# Minibinder substitutions at a cofactor biosynthesis protein

The target is a bacterial dinitrogenase iron-molybdenum cofactor biosynthesis protein.

Target sequence: MSIMKVAISVTKAGNDATLEMRFGRCPYFAVYDSDTQAYEWFENSGIKAASGAGTGASQALLDRGVEVVISGQFGPKAAQILNSAKVKMLLAPADLPLAETIAKWQAGNLKEYAIQRY

Starting binder: MLEEFRRAFRRVLKEKNARVIRRRIRRLKREAERRGLEASVARMFIRYLLPKGFADEYENVVYAVLEIFSQ

Folding the sequences together gives this model.
Amino acid sequence: MSIMKVAISVTKAGNDATLEMRFGRCPYFAVYDSDTQAYEWFENSGIKAASGAGTGASQALLDRGVEVVISGQFGPKAAQILNSAKVKMLLAPADLPLAETIAKWQAGNLKEYAIQRY
Amino acid sequence: MLEEFRRAFRRVLKEKNARVIRRRIRRLKREAERRGLEASVARMFIRYLLPKGFADEYENVVYAVLEIFSQ
């Protein structure tokens, strides 16, 4: 019924990519489609932004219908945007291979990013 | 279905009073929840604001949307 699209912050395009620590300034995103089990990669144009990198990255993911994002870390503004947009944020260690990151997600073995209450 | 939320949001964008903006956004969130549309409406509002760069011009609307839909 609904298609699940999962974005992962990654070091490069390709199946041999590894998880990138920073959400807003990662060089690429991988988008995993759980129905087709296929990846799509795109360059994060926000990486060069003087400010608002997390905003630009969030826009790119929302425009692609992403509902889950996996990264090593989220900045507070990006986390607020993604949480408000009902996008689940999950944590994975930097440099984890892409395939292993997805396997951990499918197994339920990734922790949720903890939203700081104000 | 979503068009009525879009039209209401455009009216909120014209409002300047921060307290009024928050009340209207909260009402729209509750209505979206009742109709099972909260995620769709949240994404629509945020996608509308993002191309504007979360500019100072819409500061009160941005704060209200982010605060209320994060609840």

All structures and binding effects here are computational predictions, not measurements.

## 1. E38W+R47D+P51T

In binder helix 3, E38 forms a salt bridge with target K86, R47 pairs with target D63 and rests on L62, and P51 grazes target Q59. If built, would this variant outbind its parent, the starting design?

Prediction: Probably not; it falls far short, with no reliable bound pose. Both salt bridges lose their binder partners, and D47 may repel target D63.

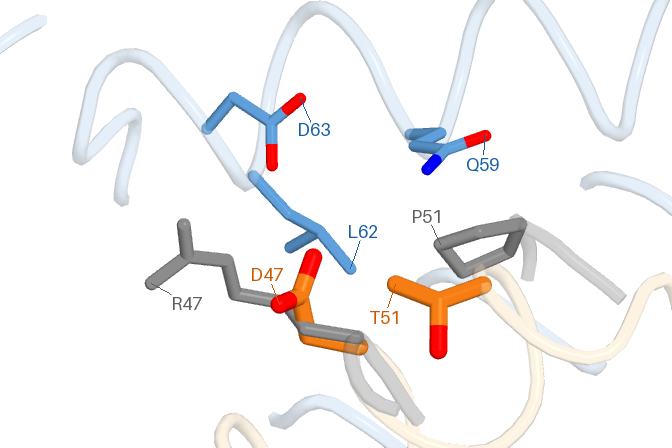
R47D and P51T, with old side chains in gray and new in orange, near target Q59, L62 and D63 in blue. Only one of the repeated predictions is pictured each time, with dashes for its possible hydrogen bonds; the text goes by what most predictions agree on, which may be fewer bonds.

## 2. E38N+A39Q+F54D

Binder E38 and A39 both lie against target K86, while loop residue F54 covers target I81. Is this variant an improvement or a regression?

Prediction: A large regression, leaving the binder's placement uncertain. Neutralizing the lysine's partner and putting a charge beside nonpolar I81 are both plausible causes.

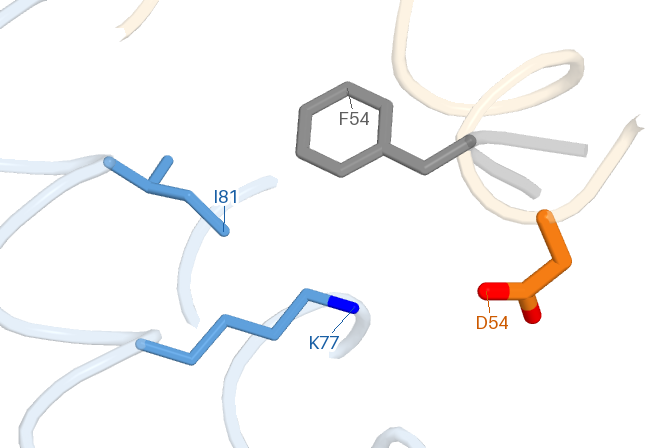
F54D overlaid on the parent's pose, with target K77 and I81.

## 3. S40R+P51A+E67S

The binder's S40 (helix 3) and E67 (helix 4) make no lasting target contact, and P51 only brushes target Q59. Would ordering this variant give a better binder?

Prediction: Yes, a much better one, and it becomes the parent. R40 and S67 make no steady contact and A51 still just brushes Q59, so contacts do not explain the gain. Removing proline may stabilize helix 3, but no substitution is tested alone.

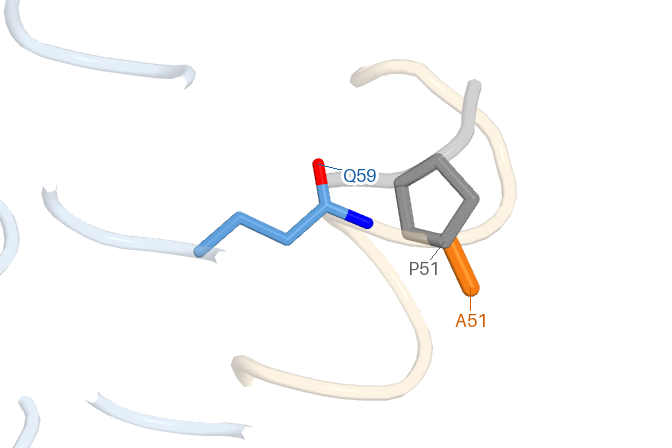
P51A beside target Q59.

## 4. R10L+R40E+F54M

Binder R10 (helix 1) and R40 have no regular partner on the target, whereas F54 rests on target I81. How would these substitutions change the interaction?

Prediction: They likely wouldn't change it, and the parent stays. M54 keeps the I81 contact, which binder L50 now shares. Methionine seems an adequate nonpolar stand-in, and a positive charge at position 40 appears dispensable, though opposing effects could cancel.

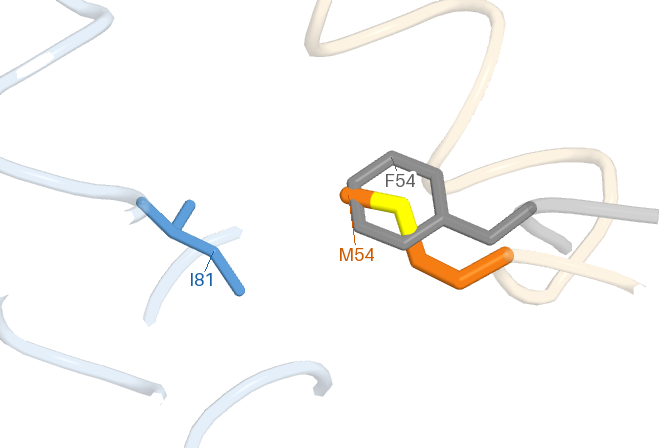
F54M beside target I81.

## 5. R47H+A51L+F54V

Binder R47 engages target L62 and D63, A51 skims target Q59, and F54 meets target I81. Would this variant beat the parent?

Prediction: Probably not; it is expected to bind far worse, and no dependable complex emerges. Histidine, shorter and mostly neutral, probably cannot keep arginine's salt bridge, and valine may not reach I81.

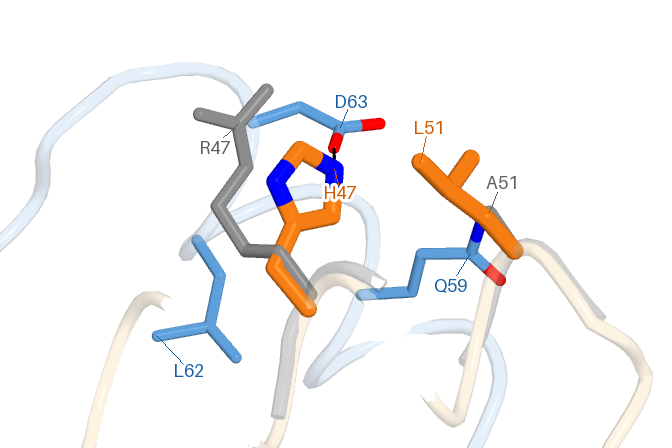
R47H and A51L with target Q59, L62 and D63.

## 6. L50T+S70T

Binder L50, in helix 3, leans on target Q59, while S70, in helix 4, lightly touches target N83 and S84. Does binding improve or regress?

Prediction: It regresses sharply, and the new contacts cannot be assigned. The smaller, more polar T50 may pack poorly, and threonine's branched shape is generally unfavorable in helices.

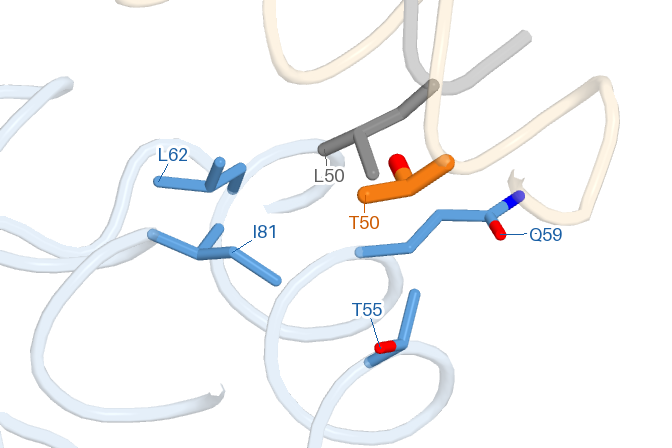
L50T with target T55, Q59, L62 and I81.

## 7. E38Q+A42P+R43N

In binder helix 3, E38 pairs with target K86 and A42 grazes target S84, A85 and K86. Binder R43 forms a salt bridge with target E67 and hydrogen bonds to the backbone of target A85 and K86. Would ordering this variant yield a better binder?

Prediction: No, a far worse one, without a trustworthy pose. Neutral amides cannot form the salt bridges, and proline may distort the helix.

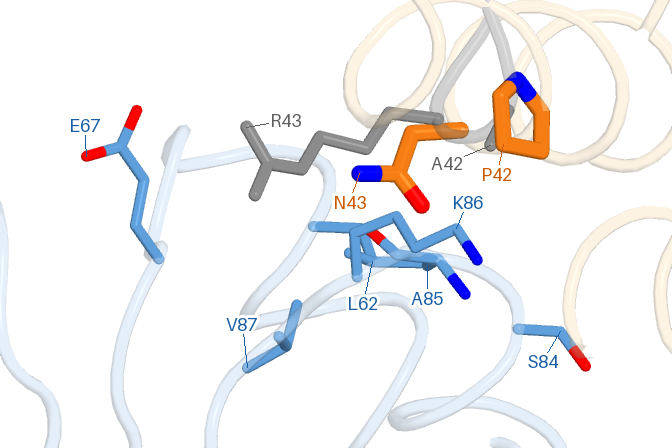
R43N and A42P overlaid on the parent's pose, near target E67, S84, A85 and K86.

## 8. E38A+L50R

Binder E38 offers its negative charge to target K86, and L50 sits against target Q59. What would these substitutions do to the interaction?

Prediction: They would weaken it greatly, leaving no clear binding arrangement. Alanine gives up the charge pair, while a long, charged arginine may fit badly in leucine's place.

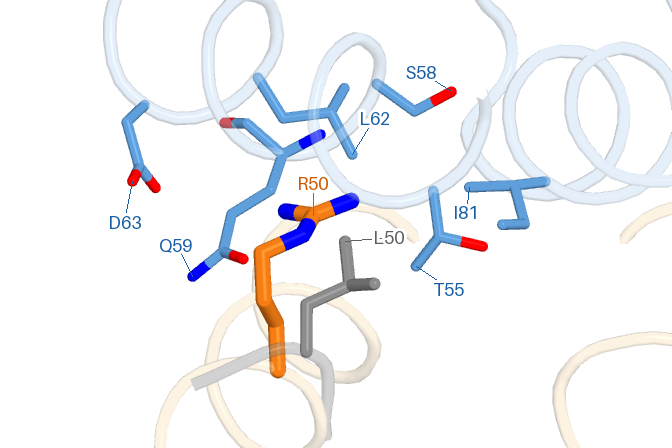
L50R overlaid on the parent's pose, near target Q59, L62 and I81.

## 9. R47H+F54H+F69W

Binder R47 pairs with target D63, and F54 contacts target I81. In helix 4, F69 lies on target S84, its backbone hydrogen bonding to target K86. If made, would this variant outperform the parent?

Prediction: Probably not; it falls far behind and cannot be placed reliably. Losing the arginine, adding polarity beside I81 and enlarging the ring over S84 could each contribute.

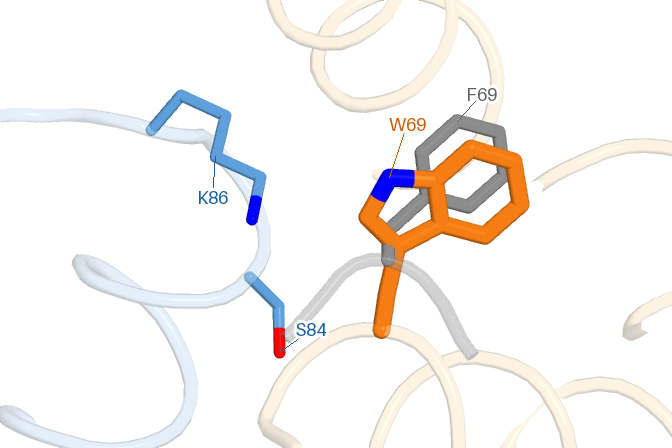
F69W with target S84 and K86.

## 10. D56P+N60D

Neither binder D56, in the loop, nor N60, in helix 4, touches the target consistently. Is this variant a step forward or back for binding?

Prediction: A step forward, making it the new parent. Neither new residue gains a steady contact that would explain this. Proline may stiffen the loop, or aspartate may suit the early part of helix 4.

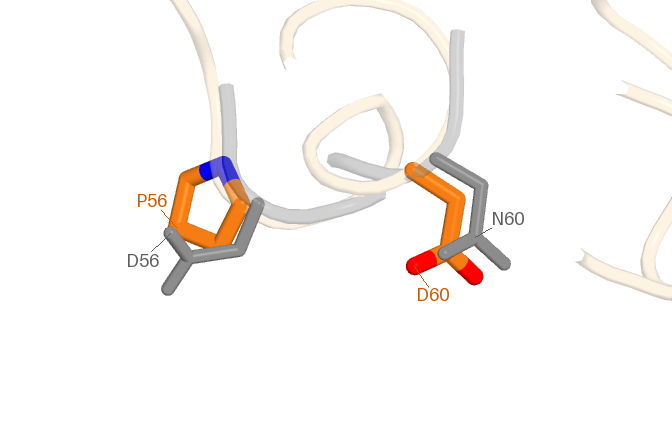
D56P and N60D, with no target residue close enough to draw.

## 11. R30E+A55S+S70G

Binder R30 (helix 2) and A55 (loop) lack stable target contacts, while the backbone of S70 hydrogen bonds to target N83. Would ordering this variant provide a better binder?

Prediction: Yes, a better one, which takes over as parent. G70 keeps the hydrogen bond, which needs no side chain, and E30 and S55 add no lasting contacts. The contacts leave the gain unexplained, though glycine may suit the end of the helix.

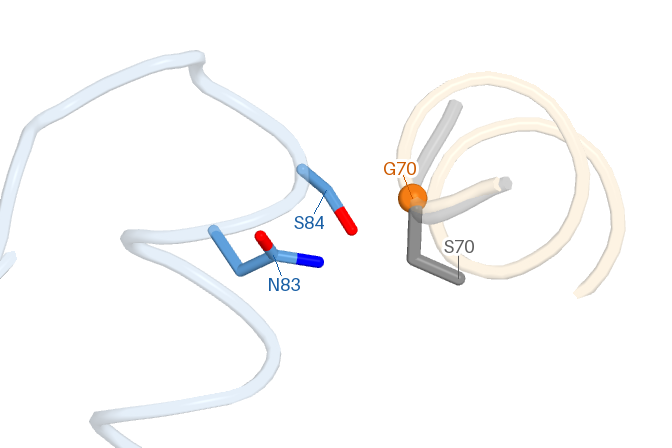
S70G with target N83 and S84.

## 12. A39Q+R47W+F54M

Binder A39 touches target K86, R47 meets target L62 and D63, and F54 now spans target T55 and I81. How would this variant alter the interaction?

Prediction: It would weaken it severely, with no convincing docked structure. Since F54M appears tolerated in variant 4, suspicion falls more on A39Q and on the bulky W47, which cannot form a salt bridge.

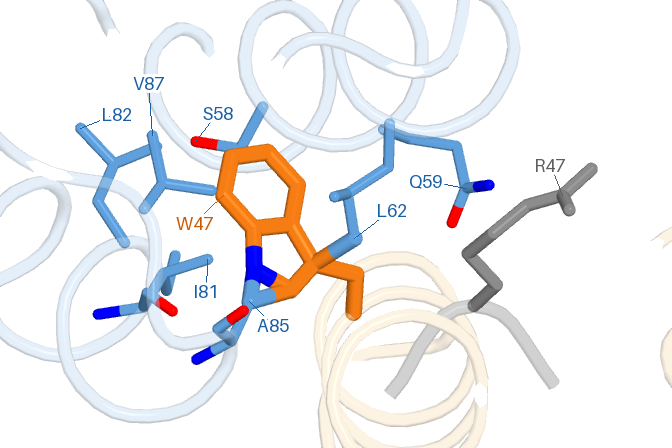
R47W near target Q59, L62, I81 and A85.

## 13. R43H+R47N

Binder R43 and R47, a helical turn apart, pair with target E67 and D63 respectively, and R43 also grips the target backbone. Once built, would this variant bind better than the parent?

Prediction: Probably not; it fares far worse, and its pose is unresolved. These target acids seem to need long, positively charged partners.

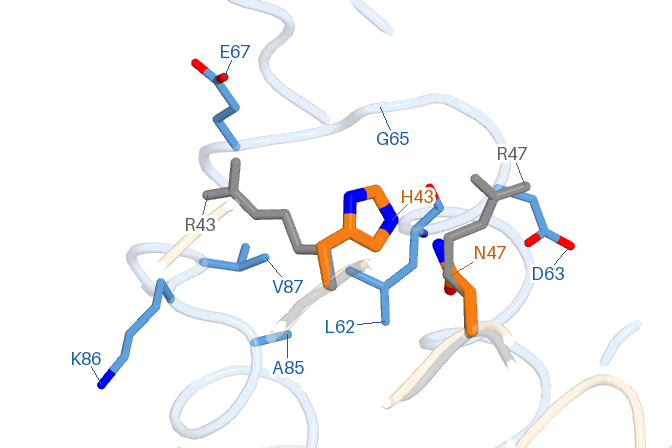
R43H and R47N overlaid on the parent's pose, near target D63, E67, A85 and K86.

## 14. F69W+G70L

Binder F69 covers target S84, and the backbones of F69 and G70 hydrogen bond to target K86 and N83 respectively. Is this variant an improvement or a regression?

Prediction: A steep regression, with no well-defined interface. Both side chains grow, which may crowd the end of helix 4 away from its hydrogen bond partners.

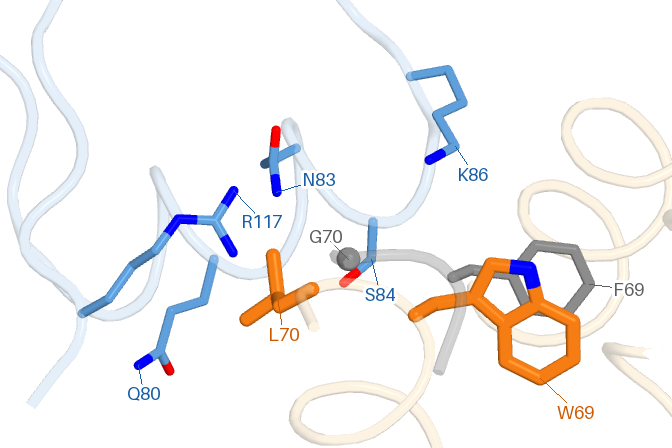
G70L and F69W near target Q80, N83, S84 and K86.

## 15. A42L+F69D

Binder A42 sits at the edge of contact with target S84, A85 and K86, while F69 presses on S84. Would ordering this variant deliver a stronger binder?

Prediction: No, a much weaker one, whose position on the target is unclear. Leucine may be too large for the gap, and aspartate removes the ring's broad packing surface.

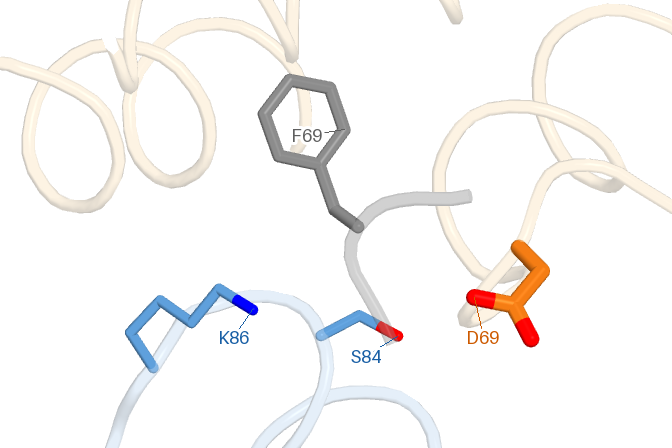
F69D overlaid on the parent's pose, with target S84 and K86.

## 16. I46M+F54M

Binder I46, in helix 3, nestles against target S84 and A85, and F54 against target T55 and I81. How would two methionines affect the interaction?

Prediction: They would weaken it greatly. M46 contacts target L62, I81 and A85, while M54 keeps only I81. Binder A42 gains packing against target A85 and K86, and L50 against I81, but binder R43 loses its salt bridge and its hydrogen bonds to the target backbone.

Given variant 4, I46M is the likelier cause, although that variant has a different parent. Methionine may shift the helix, trading R43's polar network for less useful packing.

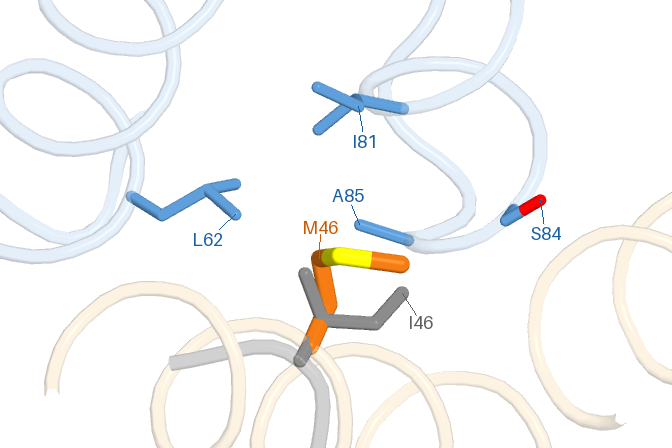
I46M with target L62, I81, S84 and A85.

## 17. I46L+G70Y

Binder I46 fits against target S84 and A85, and the G70 backbone hydrogen bonds to target N83. Assuming this variant were built, would it beat the parent?

Prediction: Probably not; it trails badly, with no credible bound pose. Position 46 may need isoleucine's particular shape, and tyrosine may crowd the helix end, but the effects cannot be separated.

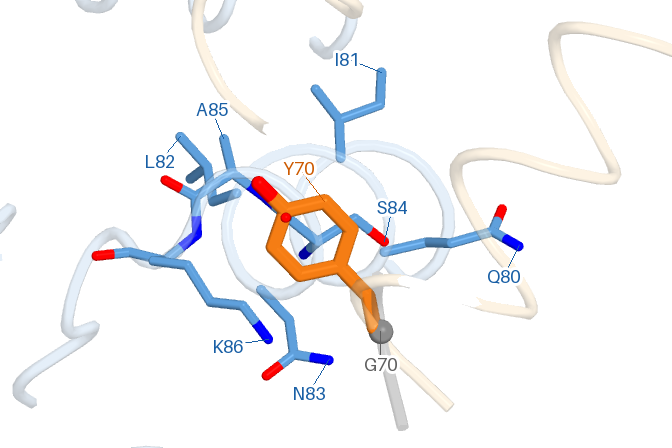
G70Y overlaid on the parent's pose, near target Q80, N83 and S84.

## What the predictions favor

The best design is variant 11, predicted to bind far better than the start. It carries R30E+S40R+P51A+A55S+D56P+N60D+E67S+S70G.

Final binder: MLEEFRRAFRRVLKEKNARVIRRRIRRLKEEAERRGLEARVARMFIRYLLAKGFSPEYEDVVYAVLSIFGQ

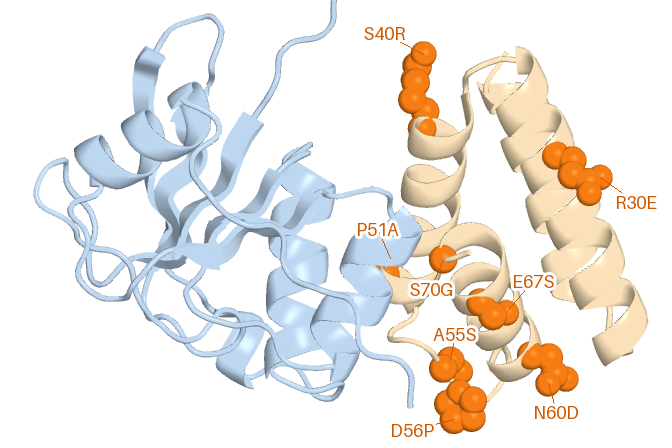
The final complex, with the target pale blue, the binder pale orange and side chains that differ from the start as orange spheres.

The predicted gains come from grouped substitutions at or beyond the interface's edge, perhaps by supporting the binder's fold. Because every variant combines substitutions, the needs of individual positions are inferences.

The predictions favor keeping three charged binder residues: E38 for target K86, R47 for target D63, and R43 for target E67 and the backbone of A85 and K86. They also favor nonpolar packing, with I46 on target S84 and A85, L50 on target Q59, F69 on target S84, and F54, or possibly methionine, on target I81. Binder L66, never varied, contacts target Q80 and S84. Small side chains appear to suit binder positions 39, 42, 51 and 70.

The models argue against removing the salt bridges, introducing proline into helix 3, reshaping I46, placing polar residues at the packing positions and adding bulk at the end of helix 4.